The target was phosphoribosyl-ATP pyrophosphohydrolase from Bacillota: MKVEYNKIVRDKIPQIIKDSGRTCEYKILGKSEVKDALKEKLIEKAQIFLARPSEDELSDIYELLDAIVESFEYEPLHIDYLKIQNKENKGTYSEKVFLISVDDGQ

The starting antibody Fv, numbered sequentially along each chain, was: VH: QVQLQQSGPGLVKPSGTLSLTCAVSGASSSDSFVFSWVRQSPGRGLEWIGGIFVGGEIEYSPSLKSRVTMSVDQPKNQFSLHLTSVTAADTAVYYCARDERKGSYWGQGTLVTVSS VL: DIQLTQSPSSLSVSVGDRVTITCRASQAIGKDLAWYQQKPGKAPKLLLYAADDLQSGVPSRFSGSGSGTDFTLTISSLQPEDFATYYCQHYGKYDFFGGGTKVEIK

A model of the two together, with the target as the first chain:
């Protein structure tokens, strides 16, 4: 039975499918198509984590972030710098602050 | 309330195909779930068969992947299991299960007996 | 494959007893472990996930601990409705179940 997928997958997935005795059709995405596909995959992975949190799923999210950095041609060192700057200016999540409301008393 | 309703034949001949369907109703989220098929027998206990994730990604148990196919009919919110070339060792109670943000929900179970 | 070994396989206890059940994984699985309760003729019911996170609607007398390879389910004061079989489960790329622990009335 043919199942439609139409999603970006990890590089070894087509071979894994063939090794299981199945066939698949795939194509290599262009640069702009990859960016959109990775953004959509990030939403899917976040939704899976929300339903069933796990270190396994979190590791997959880390891999996806690396792929996004590469695809968008971001600079990892600049991202690291922004993390440090934000930590200094706004802190982290370590104090577990839950902001309930803000009054715009102006 | 989320409910999982299973259907399918309870008797399958050796070398035949076991086919089950699980219909999901009352789901609290269409976008965040993990769906599973699990079976239970006196000799092997609980055994995971495979899972379907949001976005349509499917994983099969390594021990069953050569004989198992799972699918989803998104419009009907129906999940299907097909297990080929069955033997007496495949006699078990089969469950479907759905994990969501707010809970884990299980079908009622279907006893499938493999017998001539 | 990951094997989960539960101990004991059964125990005979009285209402009010403190019950401790262990689950040992054949390799480190972080905190990706769930506990289920199953009564005869019924589907399993999730009690805890992520080793120690209590599922909504589950009584606070149930608690969990552990990470890595050694995990524990505790019932602080056994109630009549707690006589059942308990299973641990690792969830990730593949899911695996323990062999079960039957908790019986003394």
């Amino acid at each position: 039975m043919k199942v439609e997928y139409n999603k970006i997958v990890r590089d070894k997935i087509p071979q894994i499918i063939k090794d299981s005795g199945r066939t698949c059709e795939y194509k290599i995405l262009g640069k702009s198509e990859v960016k959109d596909a990775l953004k959509e995959k990030l939403i899917e992975k976040a939704q899976i984590f929300l339903a069933r949190p796990s270190e396994d799923e979190l590791s997959d999210i880390y891999e996806l972030l690396d792929a996004i950095v590469e695809s968008f041609e971001y600079e990892p060192l600049h991202i690291d710098y922004l993390k440090i700057q934000n930590k200094e200016n706004k802190g982290t999540y370590s104090e577990k602050v839950f902001l309930i409301s803000v009054d715009d008393g102006q | 309330q989320v409910q999982l309703q299973q259907s399918g034949p309870g008797l399958v001949k050796p070398s035949g195909t076991l086919s089950l369907t699980c219909a999901v109703s009352g789901a609290s989220s269409s976008d965040s779930f993990v769906f599973s098929w699990v079976r239970q027998s006196p000799g092997r206990g609980l055994e995971w068969i495979g899972g379907i994730f949001v976005g349509g990604e499917i994983e099969y148990s390594p021990s069953l992947k050569s004989r198992v196919t799972m699918s989803v009919d998104q419009p009907k919110n129906q999940f299907s299991l097909h297990l080929t070339s069955v033997t007496a060792a495949d006699t078990a109670v089969y469950y479907c299960a759905r994990d969501e943000r707010k809970g884990s929900y299980w079908g009622q179970g279907t006893l499938v007996t493999v017998s001539s | 494959d990951i094997q989960l070994t539960q101990s004991p396989s059964s125990l005979s206890v009285s209402v009010g007893d403190r019950v401790t059940i262990t689950c040992r994984a054949s390799q480190a699985i972080g905190k990706d472990l769930a506990w289920y309760q199953q009564k005869p003729g019924k589907a399993p019911k999730l009690l805890l996930y992520a080793a120690d996170d209590l599922q909504s609607g589950v009584p606070s007398r149930f608690s969990g601990s552990g990470s890595g390879t050694d995990f524990t389910l505790t019932i602080s004061s056994l109630q009549p409705e707690d006589f059942a079989t308990y299973y641990c489960q690792h969830y990730g790329k593949y899911d695996f179940f323990g062999g079960g622990t039957k908790v019986e009335i003394k």

All structures and binding outcomes described here came from computational prediction rather than measurement.

The first mutant carried heavy-chain R101Y in CDR-H3. The starting design could not be placed reliably on the target, so the contacts of Arg101 were unknown. Predicted binding remained about the same. The tyrosine mutant also lacked a reliable placement, and the mutation was dropped.

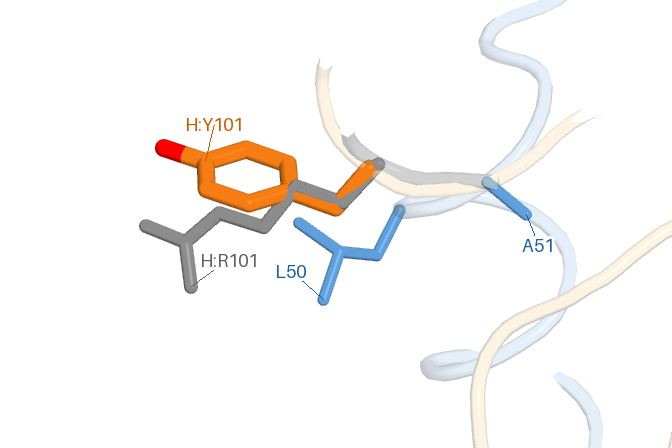
Heavy-chain R101Y is shown with target Leu50 and Ala51, with the old side chain gray, the new one orange and target residues blue. Each close-up shows one of several predicted models, with close polar atoms joined by dashes; some don't hold up in repeat predictions, and the text doesn't count them.

Light-chain D95S removed a negative charge from CDR-L3, where the partners of Asp95 were likewise unknown. The mutant was predicted to bind about as well as the starting design. Its position on the target stayed uncertain, and aspartate was retained.

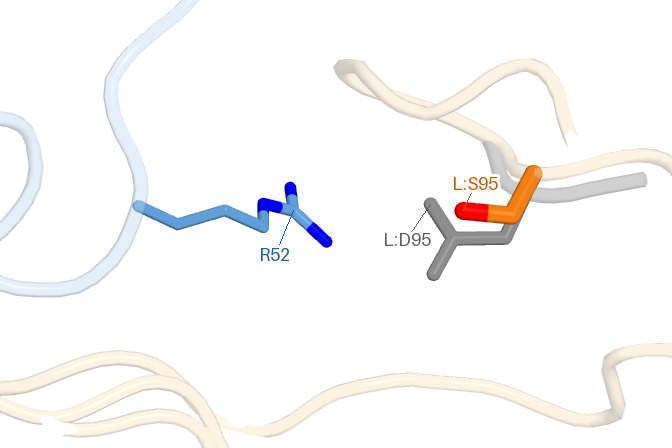
Light-chain D95S is shown with target Arg52.

Light-chain D32T replaced a CDR-L1 aspartate, also without assignable contacts, with a neutral, branched residue. The models suggested that this mutant bound less avidly. No dependable structure was available to explain the decline, and Asp32 stayed.

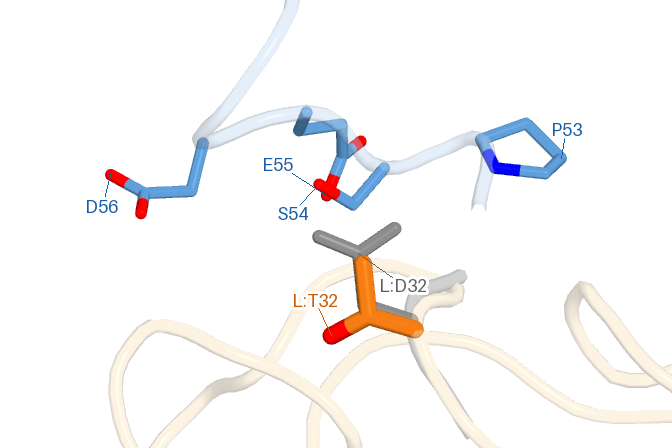
Light-chain D32T is shown with target Pro53, Ser54, Glu55 and Asp56.

Heavy-chain Y60W enlarged a CDR-H2 aromatic residue whose contacts were undefined. It made for a far better predicted binder and became the best design so far. The complex could now be modelled credibly, with Trp60 against target Arg22. The broad indole ring probably offered a better surface for the arginine's flat guanidinium group and aliphatic stem.

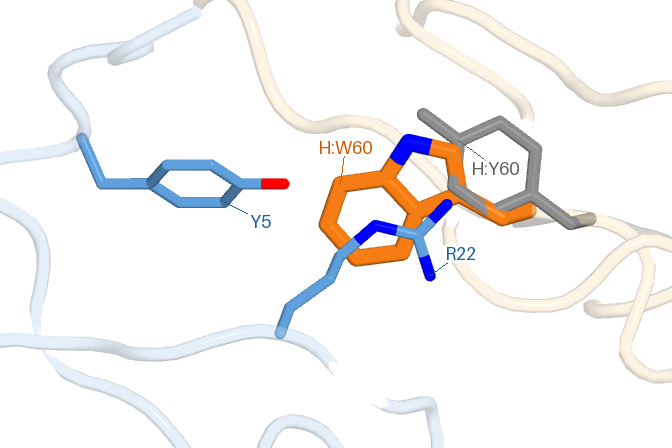
Heavy-chain Y60W is shown with target Tyr5 and Arg22.

Heavy-chain D99N neutralized a CDR-H3 aspartate that lay against target Arg52 and formed a salt bridge with it. The mutant was expected to bind no differently and was not adopted. Asn99 kept the packing without the salt bridge, suggesting that the charge was dispensable here.

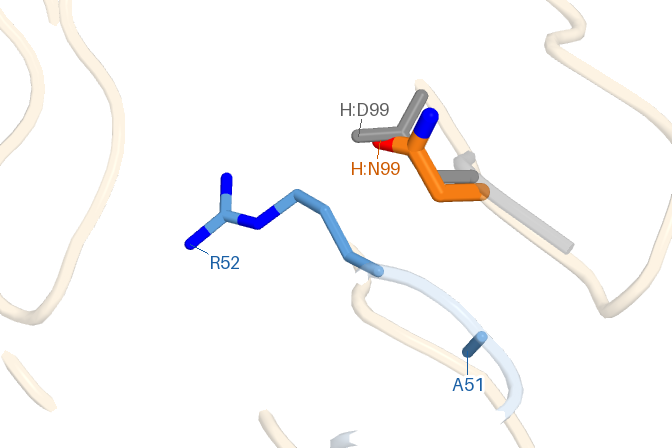
Heavy-chain D99N is shown with target Ala51 and Arg52.

Heavy-chain F53I altered a CDR-H2 phenylalanine that rested on target Ile48. The mutant was predicted to fall far short of the best design so far. It could no longer be positioned with confidence, and Phe53 was kept. Isoleucine is also hydrophobic, so the reach or flat shape of the ring probably mattered against this helix.

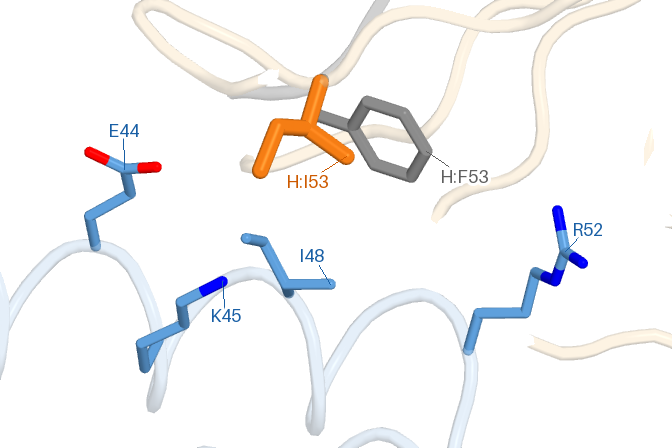
Heavy-chain F53I is shown with target Glu44, Lys45, Ile48 and Arg52.

Heavy-chain G55D added a side chain where the CDR-H2 backbone hydrogen-bonded to target Lys7. Predicted binding deteriorated, and glycine was retained. The mutant had no reliable binding mode. Aspartate may have crowded the site or disfavored a loop conformation open to glycine, despite the positive charge nearby.

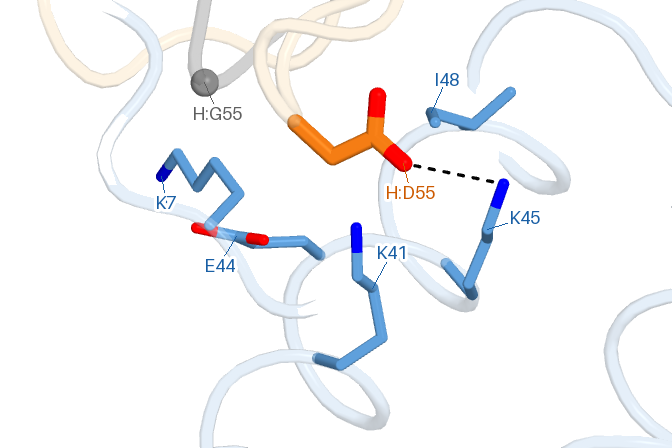
Heavy-chain G55D is shown with target Lys7, Lys41, Glu44, Lys45 and Ile48.

Heavy-chain E57T shortened a CDR-H2 glutamate that touched target Tyr5 and Lys7 and formed salt bridges with Lys41 and Lys45, although it lay near the like charge of Glu44. The mutant was a weaker predicted binder and was discarded. Thr57 hydrogen-bonded to target Lys7 and Glu44, but the salt bridges disappeared, as did the contact of heavy-chain Thr69 with target Met1. A long acidic side chain apparently suited this lysine-rich patch better than a short neutral one.

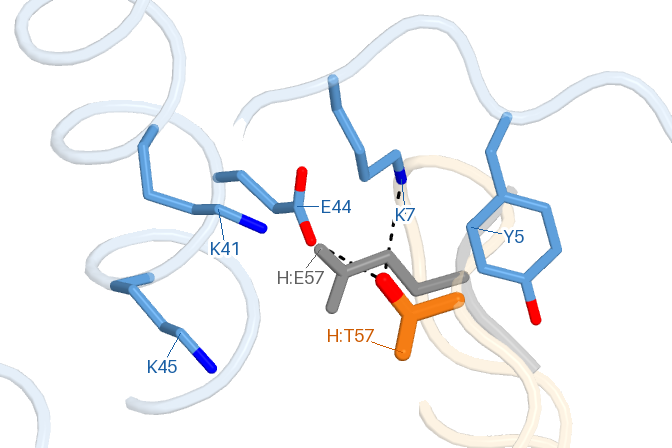
Heavy-chain E57T is shown with target Tyr5, Lys7, Lys41, Glu44 and Lys45.

The next mutant combined heavy-chain W60Y, D99Q and R101K. Trp60 had contacted target Arg22, Asp99 had paired with Arg52, and Arg101 had lain against Leu50. In the models, the mutant bound less avidly and was set aside. Each replacement kept its packing partner, but the salt bridge at position 99 was lost. Heavy-chain Lys65 gained contact with target Ser20, while heavy-chain Ser66 lost Ser20 and Gly21, and heavy-chain Glu57 lost Tyr5. Reverting Trp60 was a plausible cause given its earlier effect, though the mutations were not separated here.

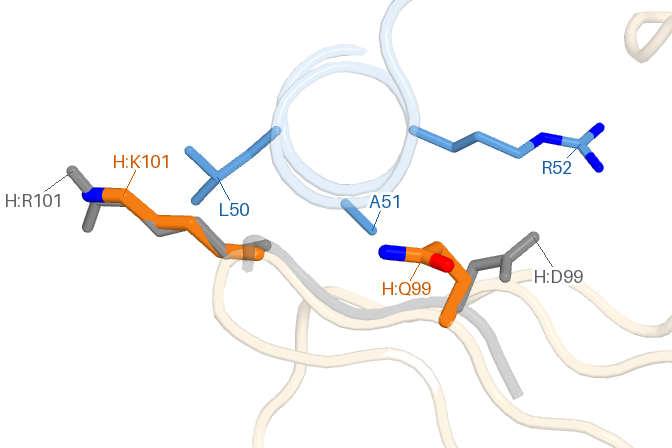
Heavy-chain D99Q and R101K are shown with target Leu50, Ala51 and Arg52.

Light-chain D32I replaced an aspartate now seen to touch target Ser54 and Glu55 and to hydrogen-bond to the backbone of Glu55 and Asp56, despite the nearby charge of Glu55. It made for a far worse predicted binder, with no trustworthy placement, and was rejected. Together with the threonine result, this suggested that the carboxylate's backbone hydrogen bonds outweighed any repulsion, or that branched side chains fitted poorly.

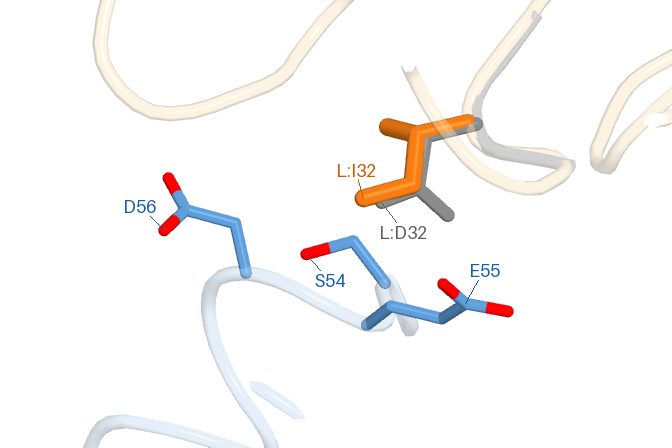
Light-chain D32I is overlaid on the earlier design's complex, with target Ser54, Glu55 and Asp56.

Heavy-chain S32P changed a CDR-H1 serine that contacted target Gln47 and hydrogen-bonded to the backbone of Gln47 and Ala51. The mutant was expected to bind better and became the best design so far. Pro32 gave up those hydrogen bonds but lay against both Gln47 and Leu50. Elsewhere, heavy-chain Glu57 lost contact with target Tyr5, and light-chain Asp32 lost its bond to target Asp56. The compact nonpolar ring probably suited the leucine surface and may have stiffened the loop.

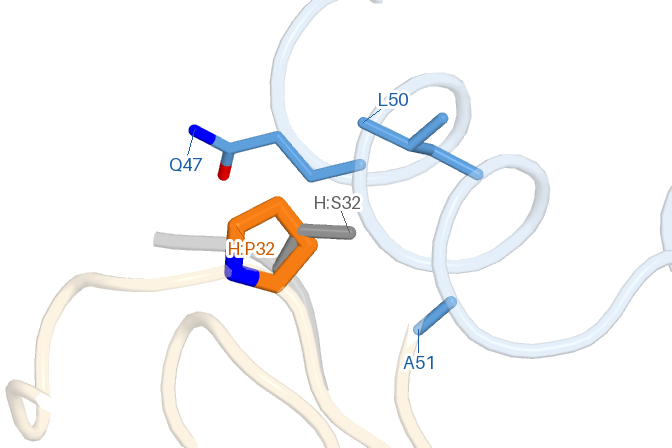
Heavy-chain S32P is shown with target Gln47, Leu50 and Ala51.

Heavy-chain P32T then replaced the proline resting on target Gln47 and Leu50. The mutant was predicted to bind far less well than the best design so far, and proline stayed. No dependable complex was obtained. Because serine had been tolerated, the branched shape of threonine was a likelier problem than its hydroxyl or the loss of rigidity alone.

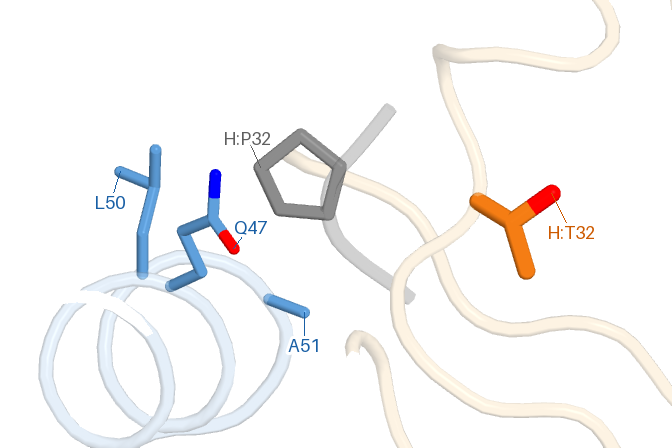
Heavy-chain P32T is overlaid on the earlier design's complex, with target Gln47, Leu50 and Ala51.

Heavy-chain D99E lengthened the acidic side chain that formed a salt bridge with target Arg52. Predicted binding was essentially unchanged, and the mutation was not kept. Glu99 touched Arg52 without forming the bridge, again suggesting that packing sufficed at this position.

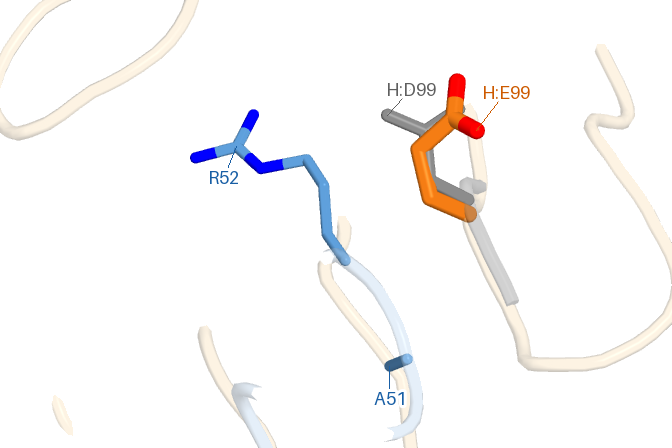
Heavy-chain D99E is shown with target Ala51 and Arg52.

Heavy-chain F33Y and D99I were combined with light-chain K31H. Phe33 in CDR-H1 had grazed target Ala51, Asp99 had paired with Arg52, and Lys31 in CDR-L1 had only brushed Glu55. The mutant was a stronger predicted binder, and all three mutations were carried forward. Tyr33 remained marginal, Ile99 lay against Arg52 without a salt bridge, and His31 had no persistent contact. Light-chain Asp32 stopped packing against target Glu55. Isoleucine may have suited the aliphatic part of the arginine, but the contacts did not clearly explain the gain, and no single mutation could be credited.

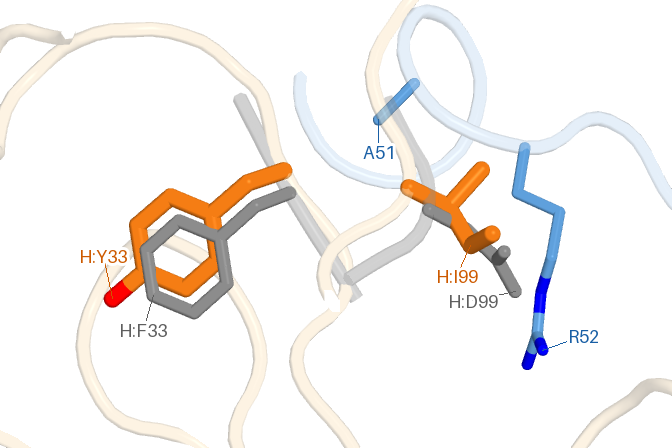
Heavy-chain D99I and F33Y are shown with target Ala51 and Arg52.

Heavy-chain P32E and G56N were tested with light-chain Y91M. Pro32 had rested on target Gln47 and Leu50, Gly56 in CDR-H2 had skimmed Tyr5 and Lys7, and Tyr91 in CDR-L3 had contacted Arg52 and Ser54. The models indicated much less avid binding, and the set was discarded. Glu32 added contact with Ala51, Asn56 grazed only Tyr5, and Met91 lost Ser54. Heavy-chain Glu57 gained a salt bridge with target Lys41, and heavy-chain Glu100 and Arg101 engaged Ala51, but Ile99 and Arg101 lost their respective packing against Arg52 and Leu50. The new polar contacts apparently did not compensate for the disturbed packing, although the responsible mutation was not identified.

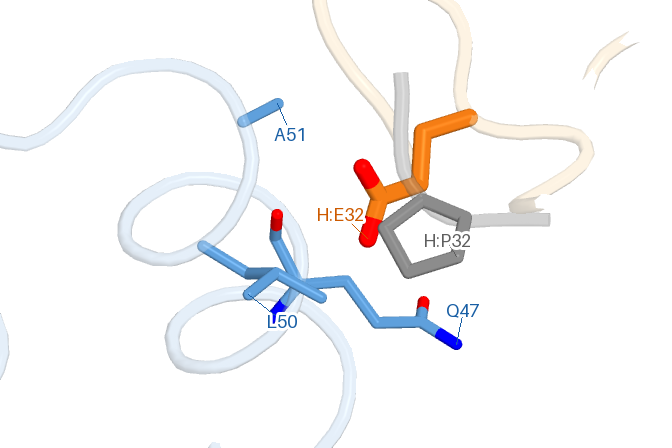
Heavy-chain P32E is shown with target Gln47, Leu50 and Ala51.

Light-chain A51V enlarged a CDR-L2 residue that had no sustained contact with the target. It left predicted binding about the same and was not adopted. Val51 also stayed clear of the target, which probably explained the tolerance, although light-chain His31 gained a backbone hydrogen bond to target Glu55.

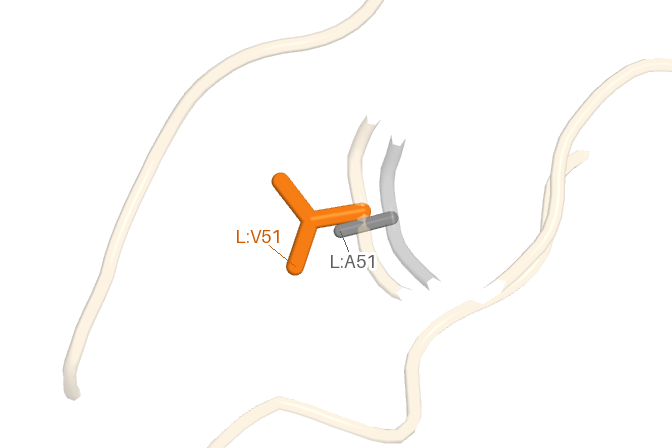
Light-chain A51V is shown, with no target residue close enough to be drawn.

Light-chain Y94I replaced a CDR-L3 tyrosine that did not consistently touch the target. The mutant was expected to bind no differently, and tyrosine was retained. Ile94 made no lasting contact either, suggesting that this side chain contributed little to the interface.

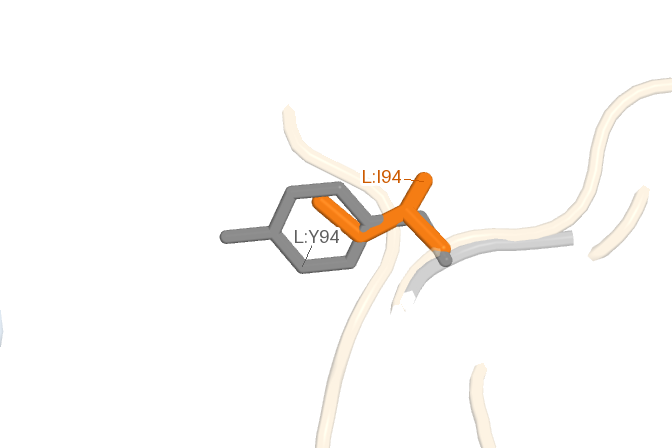
Light-chain Y94I is shown, with no target residue close enough to be drawn.

Light-chain Y91W, G92Y and K93R enlarged adjacent CDR-L3 residues. Tyr91 had contacted target Arg52 and Ser54, the Gly92 backbone had hydrogen-bonded to Arg52, and Lys93 had met Asp56 through packing and a backbone hydrogen bond. The mutant was predicted to fall far below the best design so far and was rejected. Trp91 kept only Arg52, Tyr92 lay against Asp56, and Arg93 formed a salt bridge with target Asp60 while approaching the like charge of Lys45. The loop's backbone hydrogen bonds were lost, although light-chain His31 gained packing and hydrogen bonds with target Glu55. The combined bulk probably displaced a closely fitted loop.

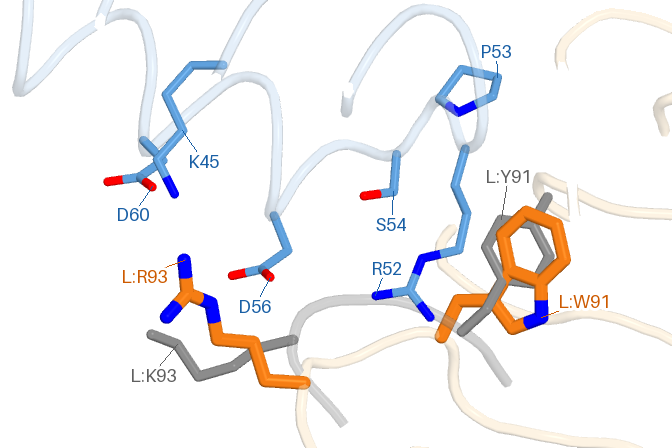
Light-chain K93R and Y91W are shown with target Lys45, Arg52, Pro53, Ser54, Asp56 and Asp60.

The best design overall carried heavy-chain S32P, F33Y, Y60W and D99I with light-chain K31H. It was predicted to bind far better than the starting design, with moderate confidence in the modelled interface.

Its sequence was: VH: QVQLQQSGPGLVKPSGTLSLTCAVSGASSSDPYVFSWVRQSPGRGLEWIGGIFVGGEIEWSPSLKSRVTMSVDQPKNQFSLHLTSVTAADTAVYYCARIERKGSYWGQGTLVTVSS VL: DIQLTQSPSSLSVSVGDRVTITCRASQAIGHDLAWYQQKPGKAPKLLLYAADDLQSGVPSRFSGSGSGTDFTLTISSLQPEDFATYYCQHYGKYDFFGGGTKVEIK

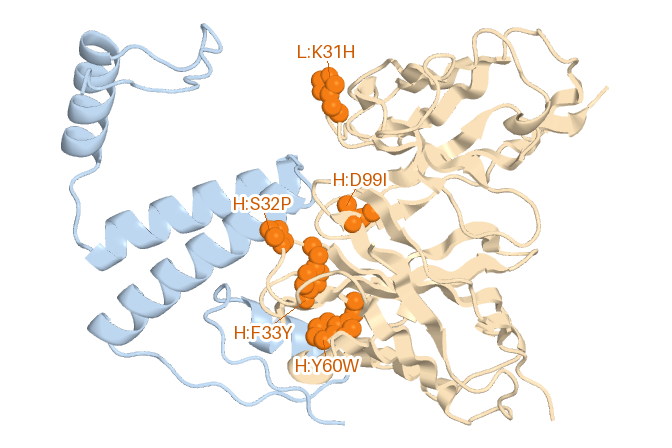
The final complex is shown with the target pale blue, the binder pale orange and side chains differing from the start as orange spheres.

Overall, the predictions favored large aromatic residues at heavy-chain positions 60 and 53, with tryptophan against target Arg22 and phenylalanine against Ile48. They also favored heavy-chain proline at 32 against target Gln47 and Leu50, glycine at 55 beside Lys7, and glutamate at 57 near Lys45. Target Arg52 was surrounded by heavy-chain Val34 and Ile99 and light-chain Tyr91, Gly92 and Asp95, and heavy-chain position 99 needed no charge. Light-chain position 32 preferred an aspartate able to hydrogen-bond to the target backbone at Glu55. The heavy-chain framework added contacts with target Met1, Ser20, Gly21 and Arg22, which were not probed directly.

The predictions disfavored branched replacements at position 32 of either chain and at heavy-chain 53 and 57, aspartate at heavy-chain 55, and combined enlargement of light-chain 91 to 93. The mutations tried at light-chain 51 and 94, which made no steady target contact, offered no predicted gain.